Client: My target is a right-handed parallel beta-helix repeat-containing protein from Caulobacteraceae. Its sequence is: MTDAANPILTLEPLGPGPTYTRINIWLPQLYIESARAGSQVIENRRFEGCLFEGPAVIIPVARCEFNGCDLGDQQGDPRSLMLAPLGKNRVVGPIAFKNCQFINCRFLGVGFTGEPAFLDDLTQAISGGAAQ

My starting design is a 94-residue minibinder: MKKKKYREFARLLLDFWNKKEPKNEEEYEKVLKFLKEISKDMNDDEAEFLEQMLKLVFAGKRKINPENLDEIVDVLAEYFDLAADNVYEIDESR

Backbone model:
């Protein structure tokens, strides 16, 4: 149960899903629950109308979809929160997602990384939808 | 020892996330100096990861009302310990 003006962070189990609808998801908790269940990769999940909270960096490694999402305060450019590796082509500590759909989700305190093609697609999805 | 440092860092993040936020550049620099001090014995990947986490906490801007602060600190510390060991390479040729 969440109050948008004054949310309370709880540790009630998020569970294995696979579908999460209109709840708040603290990404460190989701990651730790998945790791305890045997996988440090979040797989085969559908998130609908969820609010994701960091601090965390997301890396979509395969078959992820982002539709209707709001990445927070981006100053009009979602890359302002993206952590591109400088001179190393590497990122430390991202949470990997595989075969997950993010539908009408919001993200607070969350960074995004991945292949340039993904970052380009994400930027288009935020800035003007598929027409762009 | 390493776990203890992650708990200290998690506590710092929650204090800024929940109760006090740097109000200006000077306060932000004090936080960075503190991060540098607690991470001086960490390798470069760990220090970079913790700096990323700090930046993301400030970017979030939403306050969180913790009821179970110690348990939240434990989750964050465990998350940092596990995640800091994972490095992903980005292939920029694609």
């Amino acid at each position: 149960m969440t109050d948008a003006a004054n949310p309370i962070l709880t540790l009630e189990p998020l569970g294995p899903g696979p579908t999460y609808t209109r709840i708040n998801i603290w990404l460190p908790q989701l990651y730790i629950e998945s790791a305890r269940a045997g996988s440090q990769v979040i797989e085969n999940r559908r998130f609908e109308g969820c609010l994701f909270e960091g601090p965390a960096v997301i890396i979509p490694v395969a078959r992820c979809e982002f539709n209707g999402c709001d990445l927070g305060d981006q100053q009009g450019d979602p890359r302002s929160l993206m952590l591109a590796p400088l001179g190393k082509n590497r990122v430390v500590g991202p949470i990997a997602f595989k075969n997950c759909q993010f539908i009408n989700c919001r993200f607070l305190g969350v960074g995004f990384t991945g292949e340039p093609a993904f970052l380009d697609d994400l930027t288009q999805a935020i800035s003007g939808g598929a027409a762009q | 020892m390493k776990k203890k440092k992650y708990r200290e860092f998690a506590r710092l993040l929650l204090d800024f996330w929940n109760k006090k936020e740097p109000k200006n550049e000077e306060e932000y620099e004090k936080v960075l100096k503190f991060l540098k001090e607690i991470s001086k014995d960490m390798n470069d990947d760990e220090a970079e990861f913790l700096e990323q986490m700090l930046k993301l906490v400030f970017a979030g801007k939403r306050k969180i009302n913790p009821e179970n602060l110690d348990e939240i600190v434990d989750v964050l510390a465990e998350y940092f310990d596990l995640a800091a060991d994972n490095v992903y390479e980005i292939d920029e040729s694609r």

What is the site like?

Consultant: It spans strands, loops and helices. The target offers nonpolar surface at Trp26, Pro28, Pro55 and Val92, along with charged Glu53 and Arg90. All structures and outcomes here are computed predictions, not measurements.

Client: In helix 3, binder Gln52 touches target Leu83 and hydrogen-bonds to the Val92 backbone. Does Q52M reduce the binder's hold?

Consultant: No, the predicted hold is about the same. Methionine still touches Leu83 but cannot make that bond, suggesting the bond contributes little. The starting design remains the current lead.

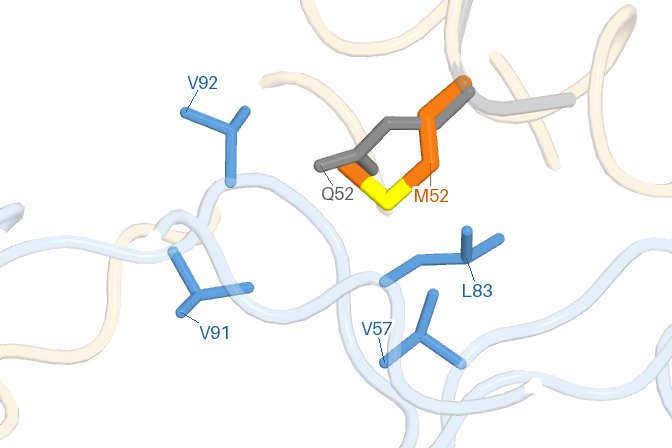
Q52M near target Leu83 and Val92, with the old side chain gray, the new one orange and target residues blue. The close-ups each come from a single predicted structure, whose polar contacts are dashed; only those that persist from model to model count as bonds in the text.

Client: Next door, binder Met53 rests on target Pro55. Does the M53Q candidate bind more tightly or more loosely than the current lead?

Consultant: More tightly, as modelled, so it becomes the current lead. Glutamine still meets Pro55, and binder Ala83 gains contact with target Tyr31. A polar tip may suit this position, though the contacts give no clear reason.

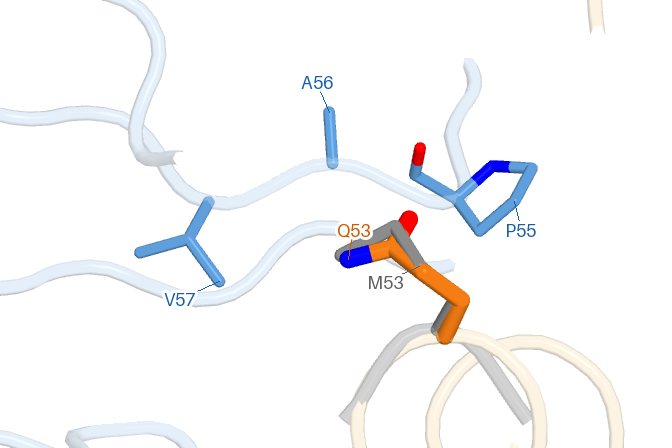
M53Q beside target Pro55, Ala56 and Val57.

Client: In helix 4, binder Glu67 touches target Ile8 and shares a backbone bond with Leu9, while binder Ile72 meets target Leu9, Leu11 and Trp26. Binder loop residue Asn86 hydrogen-bonds to target Tyr31, Gln40 and Gly93. Any binding benefit from E67R/I72M/N86V?

Consultant: Yes, a predicted benefit, and all three carry forward. Arg67 lies against target Leu11 and Trp26 and forms a salt bridge with Glu53. Met72 retains Trp26, and Val86 keeps the backbone bond to Gly93. The new charge pair may help, but no mutation is isolated.

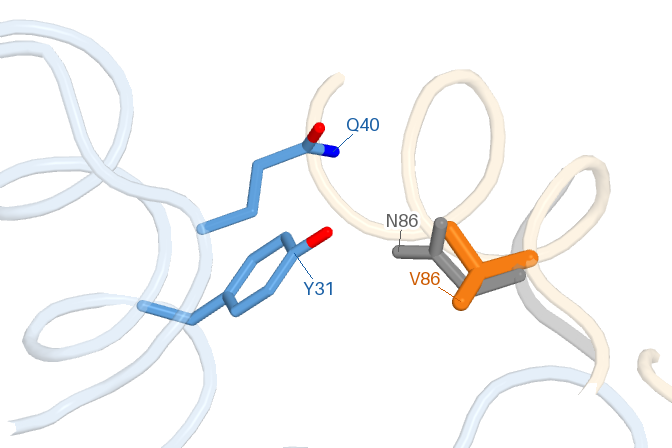
N86V with target Tyr31 and Gln40.

Client: Binder Asn24, in helix 2, makes no lasting target contact. On the binder's strand, Val87 touches target Arg90, and binder Glu89 grazes target Asn89 and Arg90. Would you keep N24L/V87S/E89D or drop it?

Consultant: Keep it as the current lead; predicted binding improves. Ser87 hydrogen-bonds to target Arg90 and touches Val92, while Leu24 and Asp89 add no contacts. The hydroxyl is a plausible contributor, although the credit belongs to the whole set.

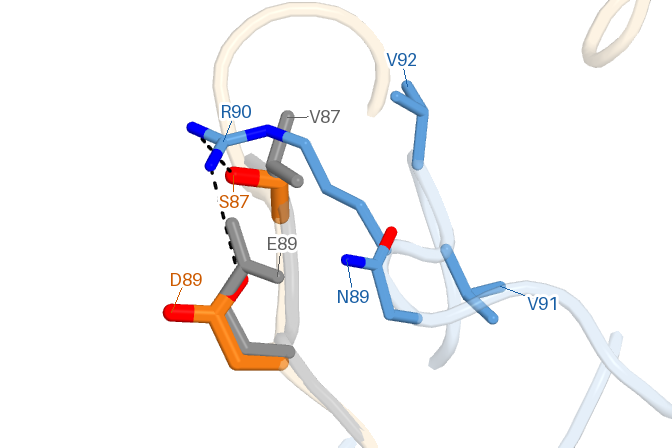
V87S/E89D alongside target Asn89 through Val92.

Client: Binder Glu48, in helix 3, brushes target Lys88. Binder Arg67 has no stable contact in the current lead, while its helix neighbour Glu71 touches target Ile8 and Leu11, bonding to the latter's backbone. Does E48G/R67Q/E71R reduce the hold?

Consultant: Yes, the modelled hold is reduced. Arg71 still touches Leu11 but loses the bond and Ile8, and neither Gly48 nor Gln67 engages the target steadily. Those losses could matter, as could glycine's tendency to loosen a helix.

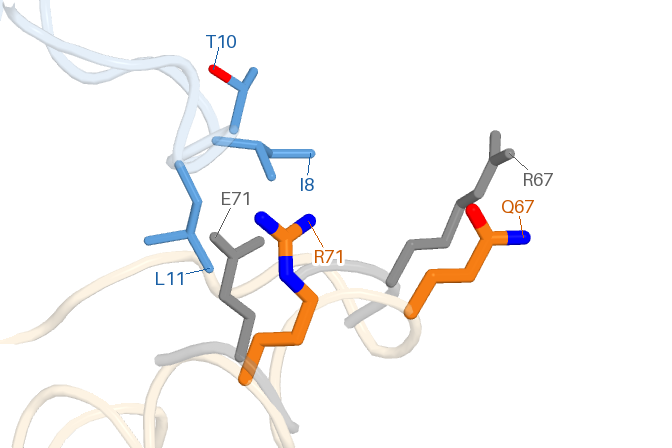
R67Q/E71R near target Ile8, Thr10 and Leu11.

Client: On the binder's strand, Tyr88 lies against target Ile59, Val61, Pro94 and Ala96 and pairs backbones with Val91. Does Y88R bind more tightly or more loosely?

Consultant: More loosely, by prediction. Arginine keeps the backbone pairing but loses Ile59 and Val61. This nonpolar patch probably suits a broad ring better than a flexible, charged chain.

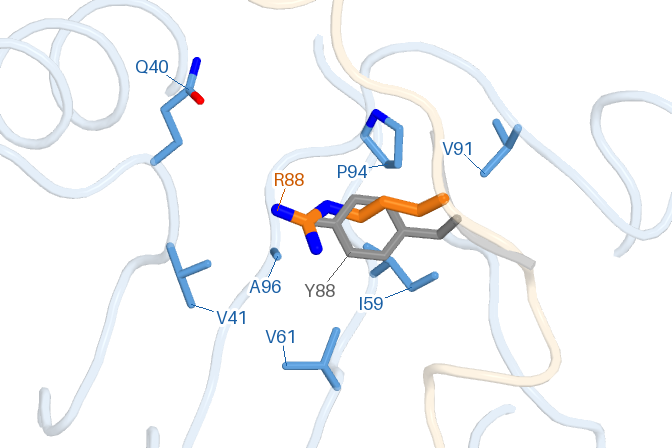
Y88R among target Ile59, Val61, Pro94 and Ala96.

Client: In helix 4, binder Leu76 contacts target Trp26, Pro28 and Pro55, and binder Tyr79 contacts target Pro28, Tyr31, Ile32 and Ile95. Binder Tyr88 covers the patch just described. Any benefit from L76F/Y79L/Y88W?

Consultant: None; it is a large predicted liability. Phe76 keeps its partners and Trp88 adds target Val41, but Leu79 no longer reaches Ile95. Losing that ring, or crowding from the larger residues, may be responsible.

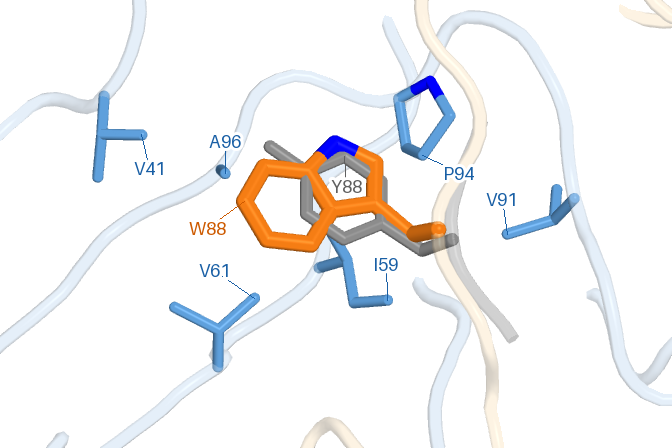
Y88W with target Val41, Ile59, Val61 and Pro94.

Client: Binder loop residue Arg62 forms a salt bridge with target Glu53. Keep R62T or drop it?

Consultant: Drop it; computed binding suffers. Threonine touches target Leu108 instead. Short and neutral, it cannot replace the charge pair, which likely explains the decline.

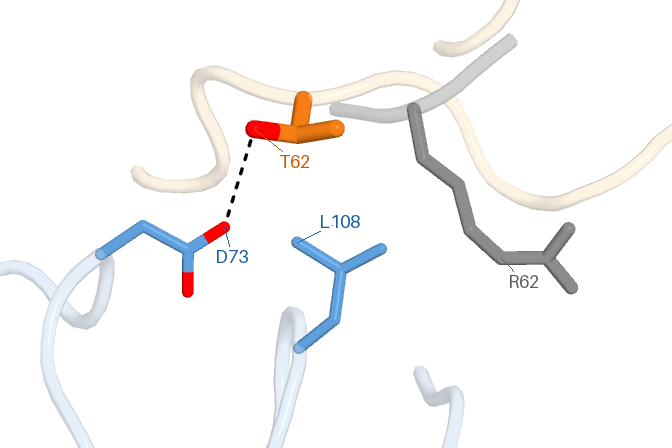
R62T near target Asp73 and Leu108, with the old binder laid onto the new pose.

Client: Binder Tyr79 and Tyr88 cover the patches around target Pro28 and Ile59, and binder Ala84, in helix 4, skims target Val92. Does Y79E/A84G/Y88R weaken the hold?

Consultant: Yes, the predicted hold is far weaker. The candidate has no reliable placement, so its contacts cannot be read. Putting charges in place of two rings on nonpolar surface is a plausible cause.

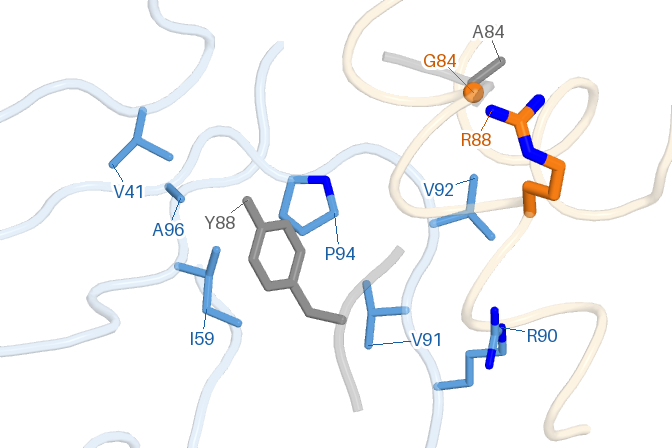
A84G/Y88R laid onto the earlier design's pose, near target Ile59, Val92 and Pro94.

Client: Binder Ala59, in helix 3, sits against target Arg79 and Ser80. Is A59Y tighter or looser?

Consultant: Looser, in the prediction. Tyrosine finds no consistent partner, and binder Arg62 loses its bridge to target Glu53. The ring may be too bulky to sit where the methyl group does.

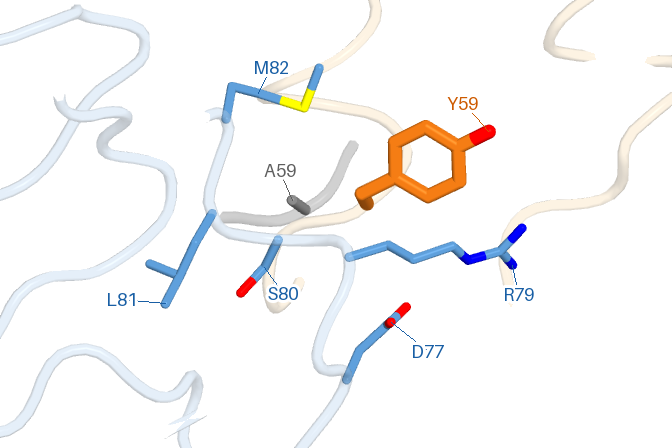
A59Y beside target Arg79 and Ser80.

Client: Returning to binder Arg62 and its bridge to target Glu53, any benefit from R62H?

Consultant: None; it is expected to hurt binding. Like threonine, histidine touches target Leu108 and loses the bridge, probably because it is shorter than arginine and mostly uncharged.

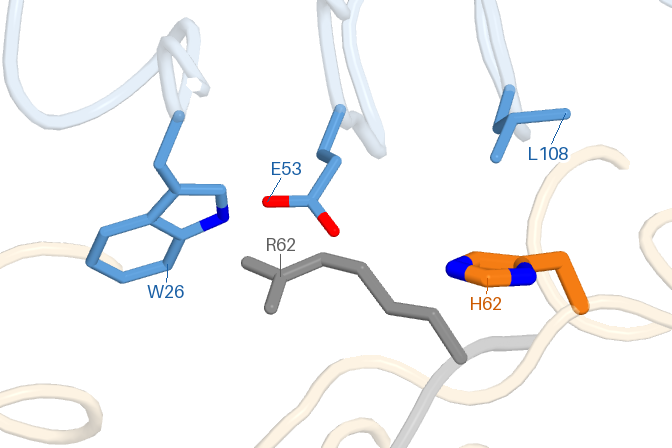
R62H with target Trp26, Glu53 and Leu108.

Client: Binder Phe49, in helix 3, covers target Val92 and Gly93. Binder Arg62 pairs with target Glu53, and binder Ala84 just reaches Val92. Would you keep F49I/R62Y/A84Y?

Consultant: Drop it; predicted binding suffers badly. Ile49 loses Gly93, and Tyr84 still only grazes Val92. Tyr62 meets target Leu108 and Gly109, bonding to the Leu108 backbone. That apparently cannot offset the combined changes, including the missing salt bridge.

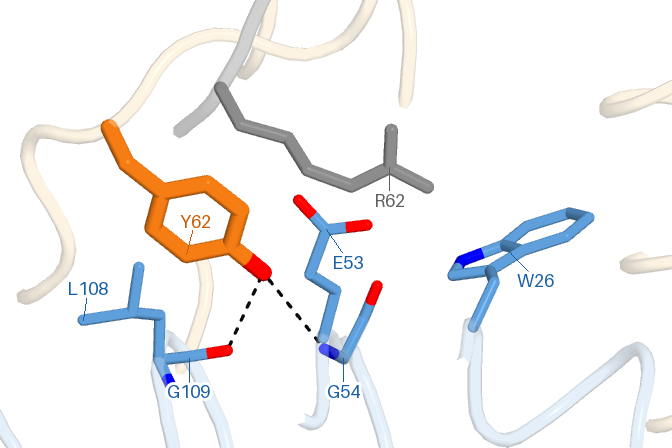
R62Y near target Glu53, Leu108 and Gly109.

Client: Binder Glu48 has only a glancing contact with target Lys88. Does E48W reduce the hold?

Consultant: Yes, the computed hold is reduced. Tryptophan reaches target Leu83, Leu86 and Val91, so the contacts do not explain this result. More nonpolar contact is not automatically an improvement.

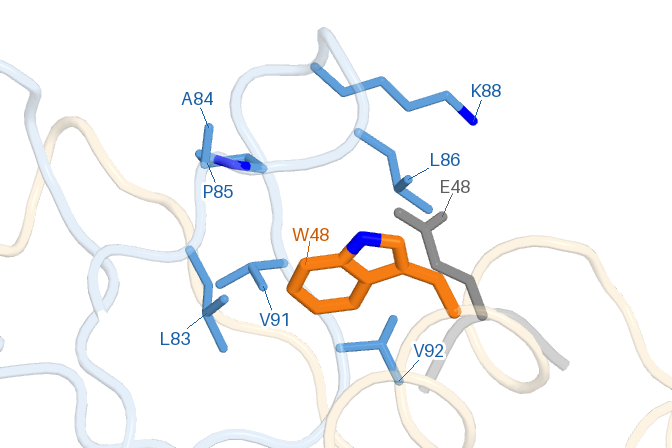
E48W among target Leu83, Leu86, Lys88 and Val91.

Client: In helix 3, binder Leu56 touches target Pro55, Ala56, Gly109 and Val110, and binder Val57 also meets Pro55. Binder Glu71 contacts target Ile8 and Leu11. Does L56V/V57A/E71Q bind more tightly or more loosely?

Consultant: Far more loosely, as modelled. Val56 loses target Ala56, and Ala57 hardly reaches Pro55. Gln71 trades target Ile8 for Thr10 but keeps the bond to the Leu11 backbone. Thinner packing around Pro55 seems a likely cause, though the lost charge may also count.

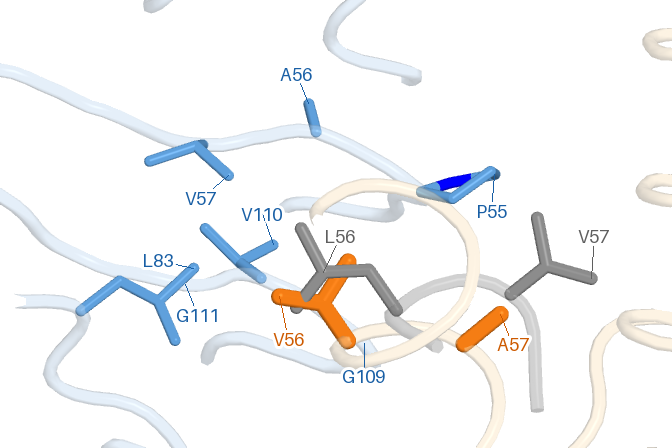
L56V/V57A against target Pro55, Ala56, Gly109 and Val110.

Client: Binder Arg62 bridges to target Glu53, binder Ser87 hydrogen-bonds to target Arg90, and Glu92 in the binder's tail brushes target Asn89. Any benefit from R62H/S87Y/E92D?

Consultant: None; the predicted penalty is large. His62 bonds to target Asp73 instead, Tyr87 touches Arg90 without the hydrogen bond, and Asp92 stays peripheral. Giving up both original polar links may compound the damage.

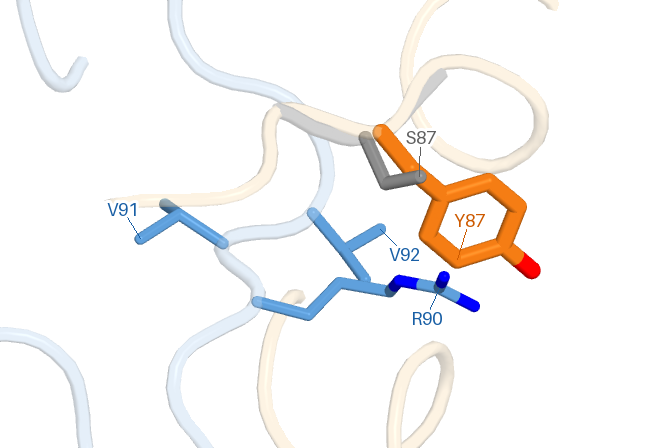
S87Y beside target Arg90, Val91 and Val92.

Client: Binder Glu71 touches target Ile8 and bonds to the Leu11 backbone, binder Met72 meets target Leu11 and Trp26, and binder Ser87 bonds to target Arg90. Keep E71A/M72I/S87L or drop it?

Consultant: Drop it; expected binding falls sharply. Ile72 keeps the same partners, but Ala71 loses Ile8, and neither it nor Leu87 can form a side-chain hydrogen bond. Those missing bonds may contribute, though the effects cannot be separated.

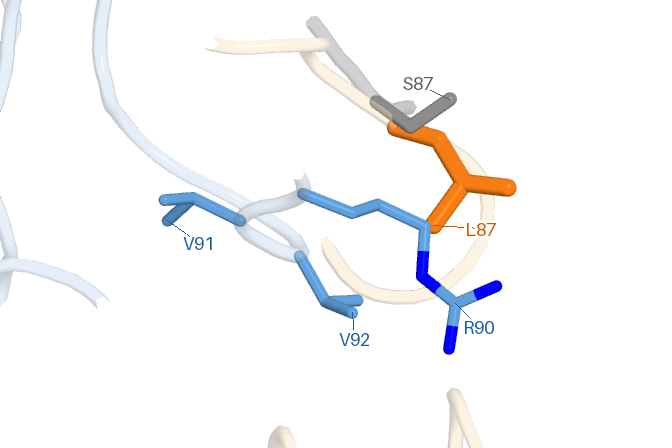
S87L with target Arg90, Val91 and Val92.

Client: Which design is best overall?

Consultant: The one carrying N24L/M53Q/E67R/I72M/N86V/V87S/E89D. It is predicted to bind far better than the start, with a confidently modelled interface: MKKKKYREFARLLLDFWNKKEPKLEEEYEKVLKFLKEISKDMNDDEAEFLEQQLKLVFAGKRKINPRNLDEMVDVLAEYFDLAADVSYDIDESR

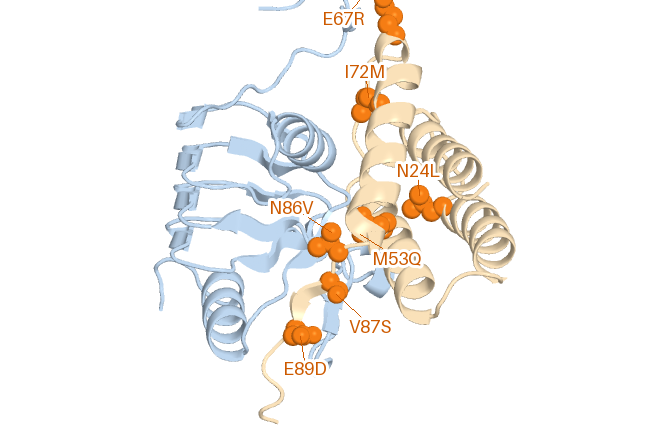
The final complex, with the target pale blue, the binder pale orange and side chains that differ from the start as orange spheres.

Client: So what does this target want from a binder?

Consultant: The predictions favor nonpolar packing supported by specific polar links. Single mutations give the clearest evidence: in the binder, glutamine at 53, a small residue at 59, arginine at 62 to reach target Glu53, and tyrosine at 88 over target Ile59 and Val61, on a strand that pairs with the target's backbone.

Grouped mutations suggest, less firmly, keeping binder Phe49 and Tyr79 aromatic, Leu56 and Val57 large enough to cover target Pro55, and binder Glu71 and Ser87 able to hydrogen-bond. The predictions argue against bulky rings at binder positions 48 and 59, charges in place of the interface tyrosines, and trading away the salt bridge at 62.